# Fitting a helical minibinder to an antitermination protein

This site poses a problem of mixed chemistry. The target, an antitermination protein from Enterobacterales, presents a largely helical surface where aromatic and aliphatic side chains lie among acids and bases. Covering hydrophobic groups is generally favorable, but taking water away from their polar neighbors has a cost that a binder must repay.

Target sequence: MHDMYEVLDRWGAWAAADNSGVDWQPIAAGFKGLLPHGKKIRLQCDDDEGIMIDGCVARLYKYKPDEYELIIAHFVIGISLRSIAKRRRCSDGTIRKQLQTALGFINGVMYMLK

Starting binder, 91 residues: SPLLERYKKQYAEDLAEAAEVKKDVDYVSGIVQELERQYEEAKKAGDKKRAEELKKKTEEWEAKLRVVALFEFALLQEARWLLHQIRKLEQ

Structure prediction before any mutation:
């Protein structure tokens, strides 16, 4: 894995697209006040990579549901880390640490699945 | 094969659980929508105190909506991965 942030960014774009087959609208409704104002064009991963990362991310839910929420909110919904930190009443540094922990977990699961 | 049958069973179980969780998602979503309607009515009436109370209550229910919606999403992610495995084994 090169840069896990960029890997999940491409996965998040893939997951948010209608061709993913999963409706994220109820999740977005739960984050309504934090949603970004504009749309960005984002590079997507392909379906094989997207489905594999879905499996890894779903495993995070079972062990670290707060980190799972962080992954979905930031990479799929597009909420900034600063906005997430403000909502959780913690520092930007705390959120960035949680993000790195979550990325490490996902990277480890992906490595073991090779 | 035993693996194929296991994946098919797990896939069906995940879809069934997602369908049950969907009921909770719809219920909580309905409450959020009703609170938002009441909030707009309070704003139109100039009732600032009630509008503030409704805003806080809406935020509480939006937090509940996030919890149940994320659970549904995780189940659907796993189900999609299982379906992919099933298709590969049936080739």
């Amino acid at each position: 894995m090169h840069d896990m942030y960029e890997v999940l960014d491409r996965w998040g774009a893939w997951a948010a697209a209608d061709n993913s087959g999963v409706d994220w609208q109820p999740i977005a409704a739960g984050f309504k006040g934090l949603l970004p104002h504009g749309k960005k064009i984002r590079l997507q991963c392909d379906d094989d990579e997207g489905i594999m990362i879905d499996g890894c991310v779903a495993r995070l839910y079972k062990y670290k549901p707060d980190e799972y929420e962080l992954i979905i909110a930031h990479f799929v919904i597009g909420i900034s880390l600063r906005s997430i930190a403000k909502r959780r009443r913690c520092s930007d540094g705390t959120i960035r640490k949680q993000l790195q922990t979550a990325l490490g977990f996902i990277n480890g699961v992906m490595y073991m699945l090779k | 094969s035993p693996l194929l049958e296991r994946y098919k069973k797990q896939y069906a179980e995940d879809l069934a659980e997602a369908a049950e969780v969907k009921k909770d998602v719809d219920y909580v979503s309905g409450i959020v929508q009703e609170l938002e309607r009441q909030y707009e009515e309070a704003k139109k009436a100039g009732d600032k105190k009630r509008a503030e109370e409704l805003k806080k209550k809406t935020e509480e229910w939006e937090a509940k909506l996030r919890v149940v919606a994320l659970f549904e999403f995780a189940l659907l992610q796993e189900a999609r991965w299982l379906l992919h495995q099933i298709r590969k084994l049936e080739q």

All structures and binding outcomes described here were computed, and none was measured in a laboratory.

The starting binder met the target mainly through helix 2, with a smaller contribution from helix 1. Each mutant was built on the best design so far, called the incumbent, and compared with it.

## 1. L65F and Q77W

If tested, the mutant carrying L65F and Q77W would be expected to fall far behind the incumbent. On helix 2, L65 had rested against target A29 and G30, while Q77 had hydrogen-bonded to target D54 and Y68. The mutant could not be placed reliably, so its contacts were unknown. Two larger aromatic groups may have crowded the interface, but neither could be blamed separately.

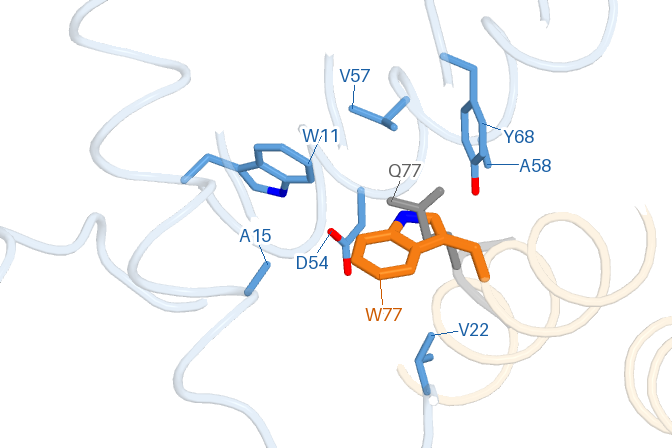
Binder change Q77W near target W11, D54 and Y68, with the old side chain gray, the new one orange and target residues blue. Only one of the repeated predictions is pictured each time, with dashes for its possible hydrogen bonds; only those that persist from model to model count as bonds in the text.

## 2. R80L

Set against the incumbent, the R80L mutant was predicted to bind far more weakly. R80, on helix 2, had lain against target W14, S20 and I51, with a hydrogen bond to the S20 backbone and a salt bridge to target D54. Leucine yielded no trustworthy bound structure. A purely hydrophobic side chain may have been a poor neighbor for these polar groups.

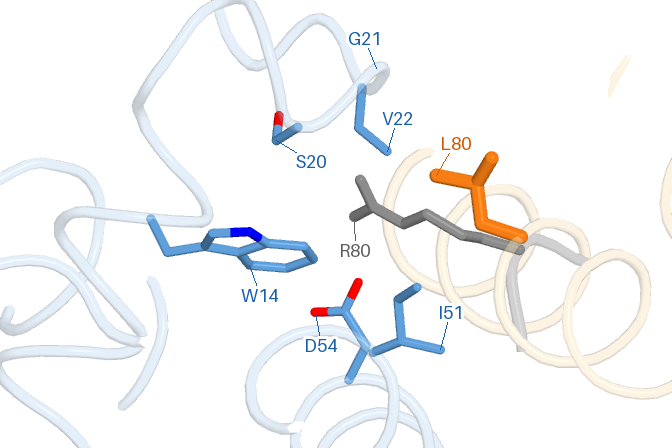
R80L laid onto the earlier design's pose, beside target W14, S20, I51 and D54.

## 3. A74L

As for A74L, this binder was modelled as holding the target far more loosely. A74 on helix 2 had sat against target Y61 and Y68, its backbone hydrogen-bonded to Y68. The mutant's placement was uncertain. Alanine's single methyl group lets a helix approach closely, and the two tyrosines probably left too little room for leucine.

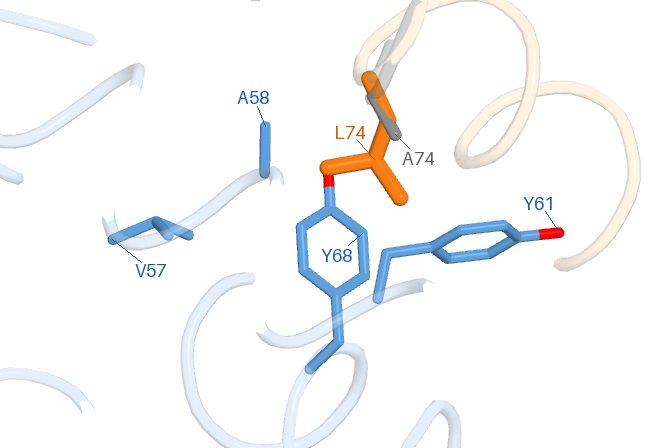
A74L superimposed on the earlier design's pose, with target V57, A58, Y61 and Y68.

## 4. Q77N

With Q77N, computed binding came out far weaker than for the incumbent. Asparagine still touched target D54 but lost glutamine's hydrogen bonds to D54 and Y68. Both side chains end in an amide, and asparagine is one methylene shorter, so the likely fault was insufficient reach.

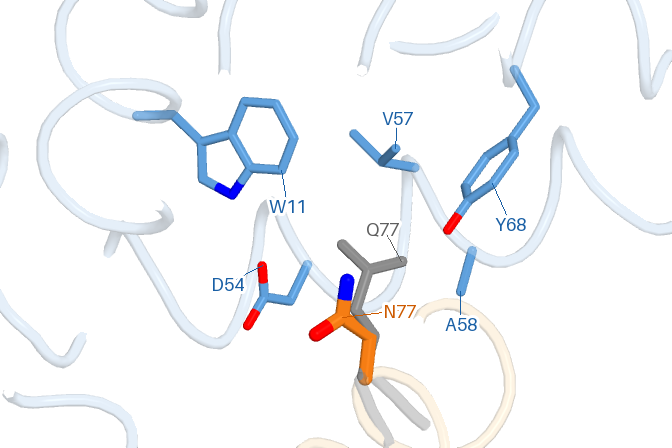
Q77N among target D54, V57, A58 and Y68.

## 5. F71V and Q77R

In a test, F71V with Q77R would be expected to trail the incumbent. On helix 2, valine preserved the contact that phenylalanine had made with target Y61. R77 exchanged the hydrogen bonds to target D54 and Y68 for salt bridges to D18 and D54. Binder R80 also paired with target D18 while losing its bond to the S20 backbone, and binder W81 reached target R59. Extra salt bridges thus did not ensure a better design, although the effects of the two changes could not be separated.

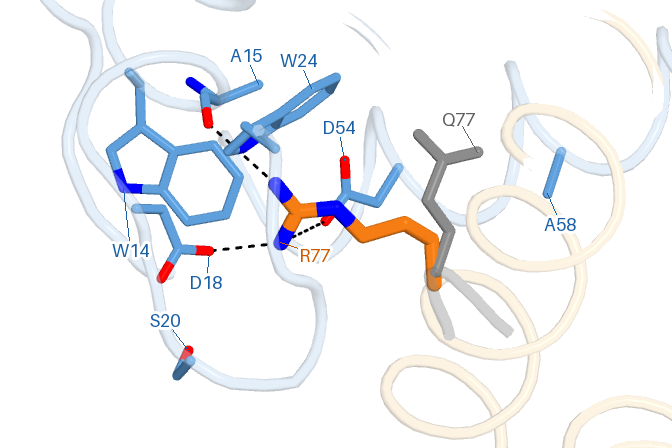
Q77R near target W14, D18 and D54.

## 6. L70V and R80E

The mutant with L70V and R80E, compared with the incumbent, had far weaker predicted binding. L70 on helix 2 had nestled among target I27, Y68, E69 and I72, and R80 had paired with target D54. No dependable complex emerged. Valine may have underfilled its space, and glutamate may have been repelled by D54; either or both could have mattered.

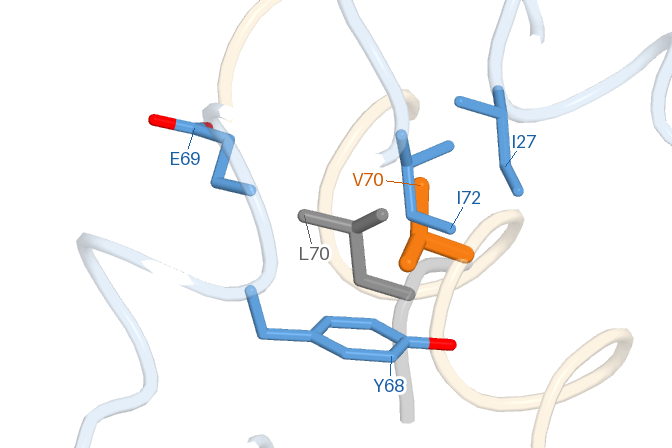
L70V laid onto the earlier design's pose, among target I27, Y68, E69 and I72.

## 7. R80N

In the case of R80N, the binder was predicted to hold the target about as well as the incumbent. Asparagine only grazed target S20, V22, I51 and D54, giving up arginine's salt bridge and hydrogen bond, while binder F73 gained contact with target D23. Arginine's bonds therefore appeared dispensable. Read alongside R80L, this suggested that polarity mattered more here than positive charge. The starting design remained the incumbent.

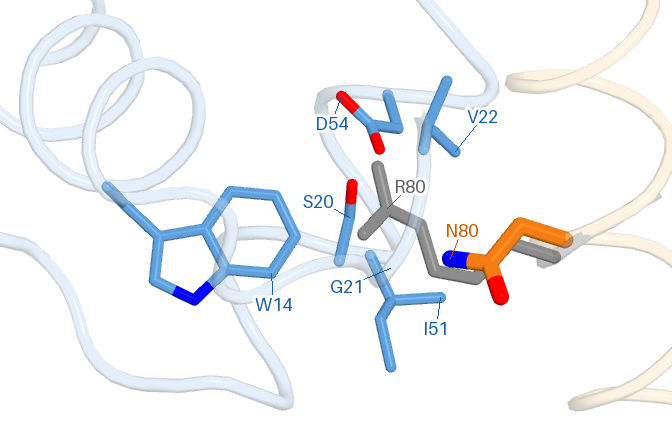
R80N beside target S20, V22, I51 and D54.

## 8. S29Y

With S29Y, modelled binding came out stronger than for the incumbent. Serine, on helix 1, had made no lasting contact, whereas tyrosine lay against target Q25, P26 and A29. Its broad ring plausibly covered surface beyond serine's reach, and aromatic rings often pack well against proline. Elsewhere, binder W81 gained target L113, binder A69 left target P26, and binder R80 lost its bond to the target S20 backbone. S29Y was carried forward.

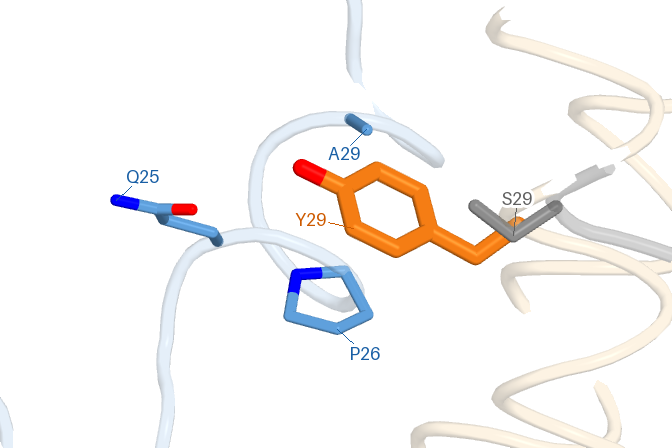
S29Y with target Q25, P26 and A29.

## 9. E62L

If tested, E62L would be expected to finish about level with the new incumbent. Glutamate on helix 2 had touched target G30, and leucine merely brushed A29 and G30. Binder R80 recovered its bond to the target S20 backbone. Leucine probably buried too little surface to profit from being hydrophobic, and the change was not kept.

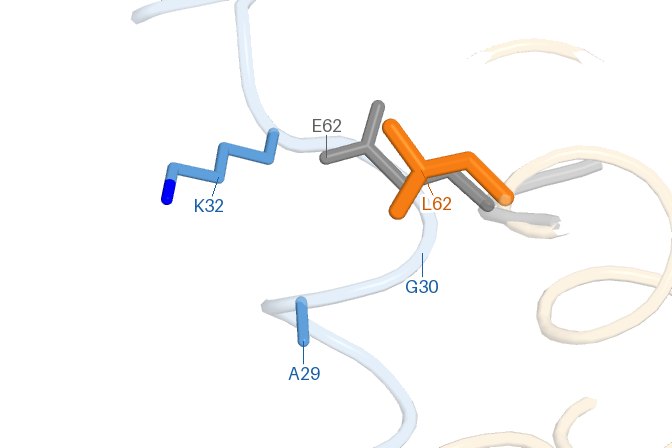
E62L near target A29, G30 and K32.

## 10. Q77H

Next to the incumbent, the Q77H mutant was computed to bind far more weakly. Histidine retained a hydrogen bond to target D54 but lost the one to Y68 and the contact with A58. Binder E62 also parted from target G30. A rigid imidazole ring apparently could not serve both hydrogen-bonding partners as glutamine's flexibly tethered amide had.

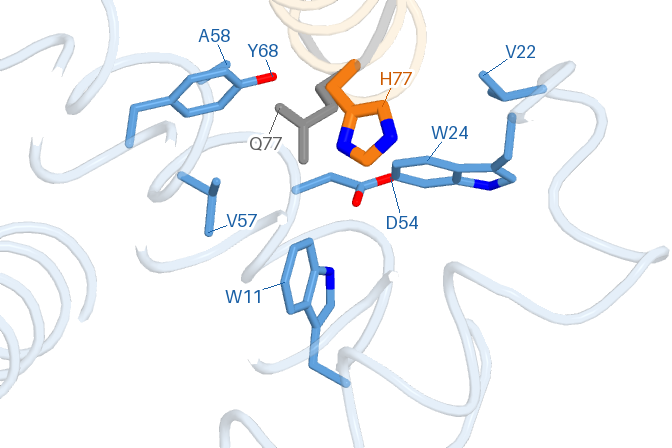
Q77H among target D54, A58 and Y68.

## 11. W81E

As for W81E, the predicted hold on the target was far looser. W81, on helix 2, had covered target G55 and L113. Glutamate kept G55, lost L113 and formed a salt bridge with target R59, while binder A69 regained target P26. Glycine leaves room on a helix surface for a broad ring, and an ion pair competing with water was probably a poor exchange for that cover.

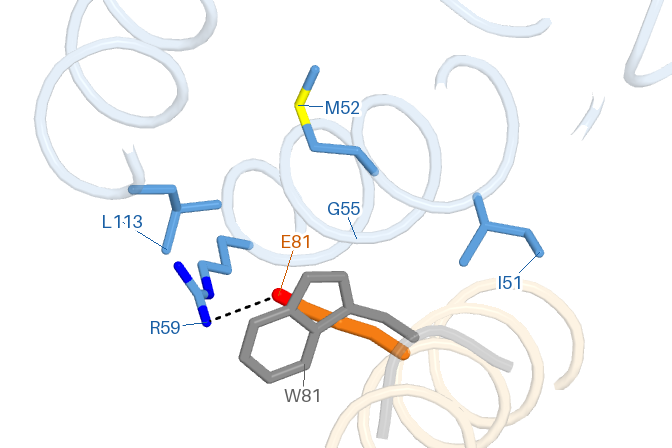
W81E beside target G55, R59 and L113.

## 12. V25W and L70F

With V25W and L70F together, predicted binding came out weaker than for the incumbent. On helix 1, W25 touched target P26 just as valine had. F70 added target I27 and F31 to leucine's contacts with Y68, E69 and I72, and binder R80 regained its bond to the target S20 backbone. However, binder Y29 lost target Q25, P26 and A29. Tryptophan, one helical turn away, may have displaced it, though neither change was examined alone.

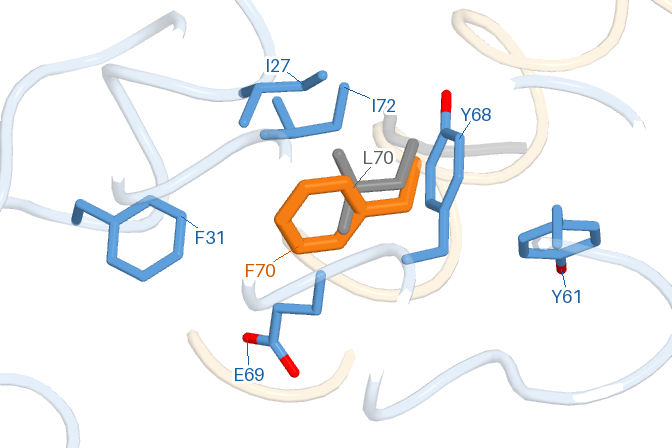
L70F among target I27, F31, Y68, E69 and I72.

## 13. Q77F

Put to a test, Q77F would be expected to come out behind the incumbent. The ring reached target W11, W24, D54, V57 and I72 but could not reproduce glutamine's hydrogen bonds. Binder L70 gained target I27 and a backbone hydrogen bond to Y68, while binder L65 lost target G30 and binder F73 lost target I72. Hydrophobic burial may have repaid part of the cost, since the setback was smaller than with asparagine or histidine.

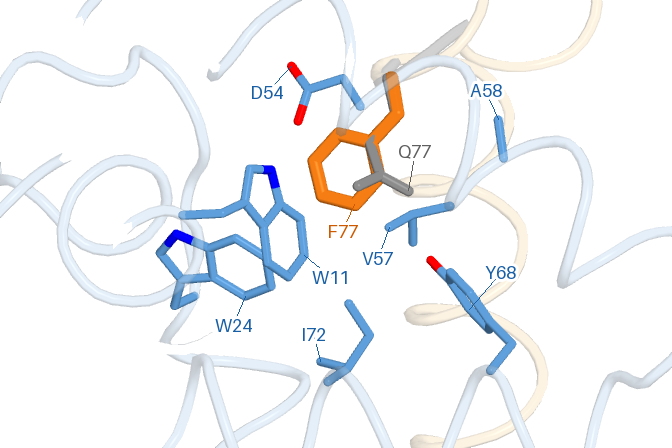
Q77F surrounded by target W11, W24, D54, V57 and I72.

## 14. Q77N in the presence of Y29

Against the incumbent bearing Y29, the Q77N mutant was again predicted to bind far more weakly. Asparagine stayed against target D54 but lost contact with A58 and the hydrogen bonds to D54 and Y68. The added packing on helix 1 evidently did not make up for a shortened amide on helix 2.

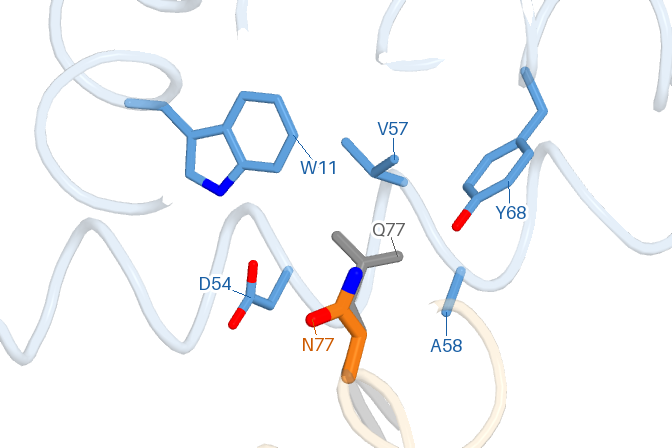
Q77N with target W11, D54, A58 and Y68.

## 15. Q77K

For Q77K, the modelled grip on the target was far looser. Lysine formed a salt bridge with target D54 but gave up the Y68 hydrogen bond and the A58 contact; binder A69 regained target P26. An amide both donates and accepts hydrogen bonds, whereas charged lysine only donates and is costly to remove from water. Every replacement at binder position 77 that could be placed had lost that position's bond to target Y68, which pointed to a shared cause.

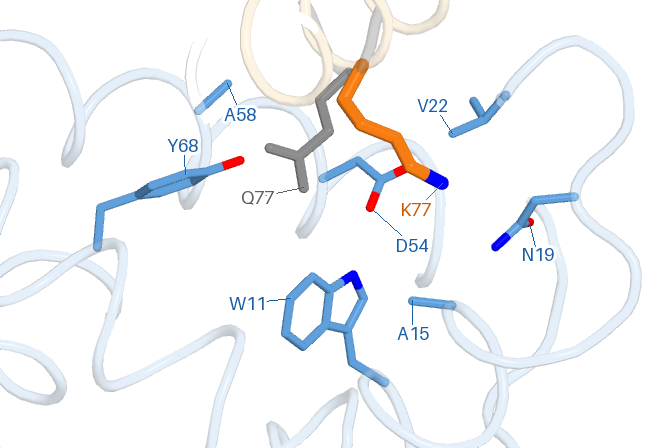
Q77K near target D54, A58 and Y68.

## 16. F73R

With F73R, computed binding came out about equal to the incumbent's. F73 on helix 2 had lain against target V22, W24, I27 and I72, and arginine kept all but I72. Binder A69 and L70 picked up target P26 and I27, respectively. Arginine's hydrocarbon stem probably stood in for much of the ring, suggesting that aromaticity was unnecessary. The change was not retained.

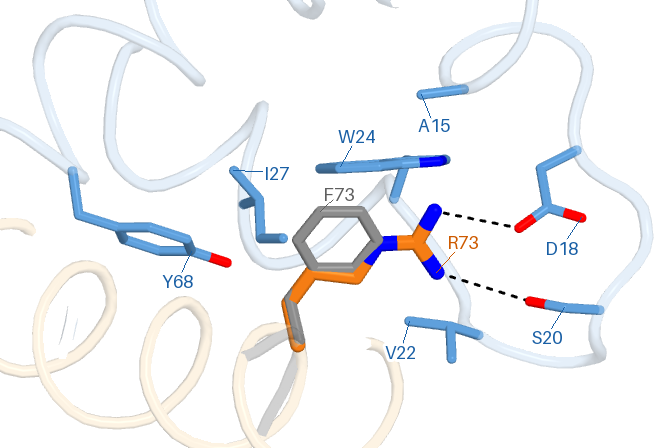
F73R beside target V22, W24 and I27.

## 17. F73L

If tested, F73L would be expected to come out ahead of the incumbent. Leucine touched the same target residues as phenylalanine, namely V22, W24, I27 and I72, so the contacts alone did not explain the gain. A smaller, branched side chain may have settled more comfortably into this hydrophobic patch. F73L joined S29Y in the incumbent.

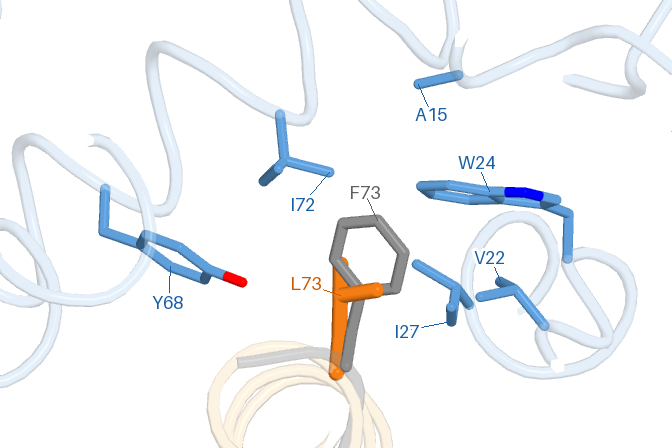
F73L among target V22, W24, I27 and I72.

## 18. E62R and F71K

Compared with the incumbent, the mutant combining E62R and F71K was predicted to bind more tightly. R62 kept glutamate's contact with target G30 and added K32, despite their like charges. K71 leaned on target Y61 as phenylalanine had, and binder R80 gained contact with target S20. These contacts offered no clear explanation. Lysine can lie favorably along an aromatic ring, and both changes made the binder more positive, but neither could be credited alone. Both were kept.

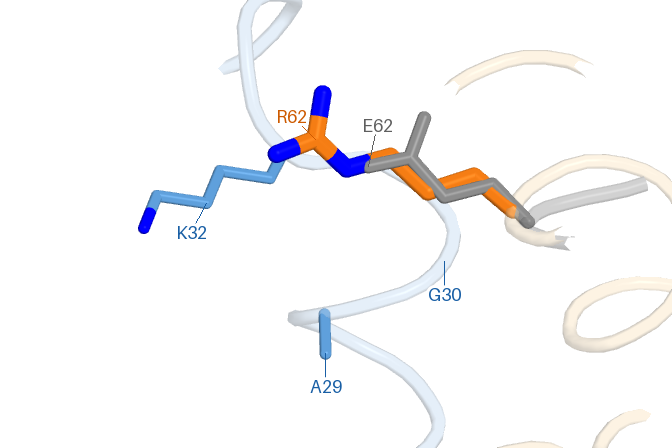
E62R near target A29, G30 and K32.

## The best design and what the target wants

The best design of the series carried S29Y, E62R, F71K and F73L. Its predicted binding was far better than that of the start, and its interface was modelled with confidence.

Final sequence: SPLLERYKKQYAEDLAEAAEVKKDVDYVYGIVQELERQYEEAKKAGDKKRAEELKKKTEEWRAKLRVVALKELALLQEARWLLHQIRKLEQ

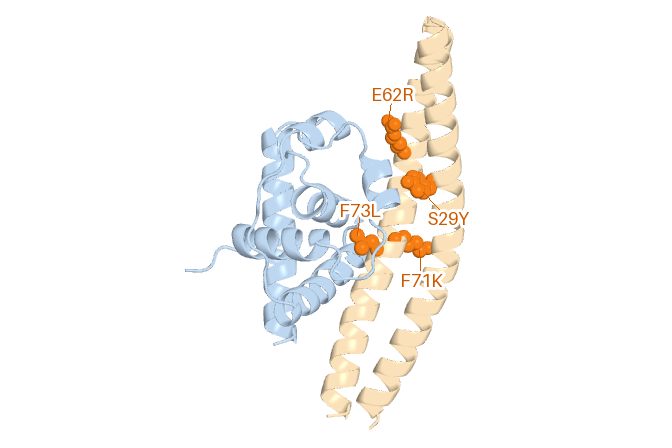
The whole final complex, with the target pale blue, the binder pale orange and side chains that differ from the start as orange spheres.

The predictions favored a closely fitted helix 2 with glutamine at binder position 77, long enough to hydrogen-bond to both target D54 and Y68. Around it they favored a small alanine at 74 against target Y61 and Y68, a broad tryptophan at 81 over target G55 and L113, and leucine at 73 against target V22, W24, I27 and I72. Leucine also remained at 70, although its alternatives appeared only in double mutants. On helix 1, tyrosine at 29 extended the interface across target P26 and A29.

Other binder positions allowed more freedom. Position 80 accepted arginine or asparagine, and arginine at 62 with lysine at 71 was favored as a pair. Binder E59, R66 and E78 formed salt bridges with target R87, E69 and K62, respectively, but were never varied.

The predictions argued against extra bulk at binder position 74, leucine at 80, glutamate at 81 and every replacement tried at 77. They favored preserving the glutamine's hydrogen bonds and the existing hydrophobic cover over trading either for a new salt bridge.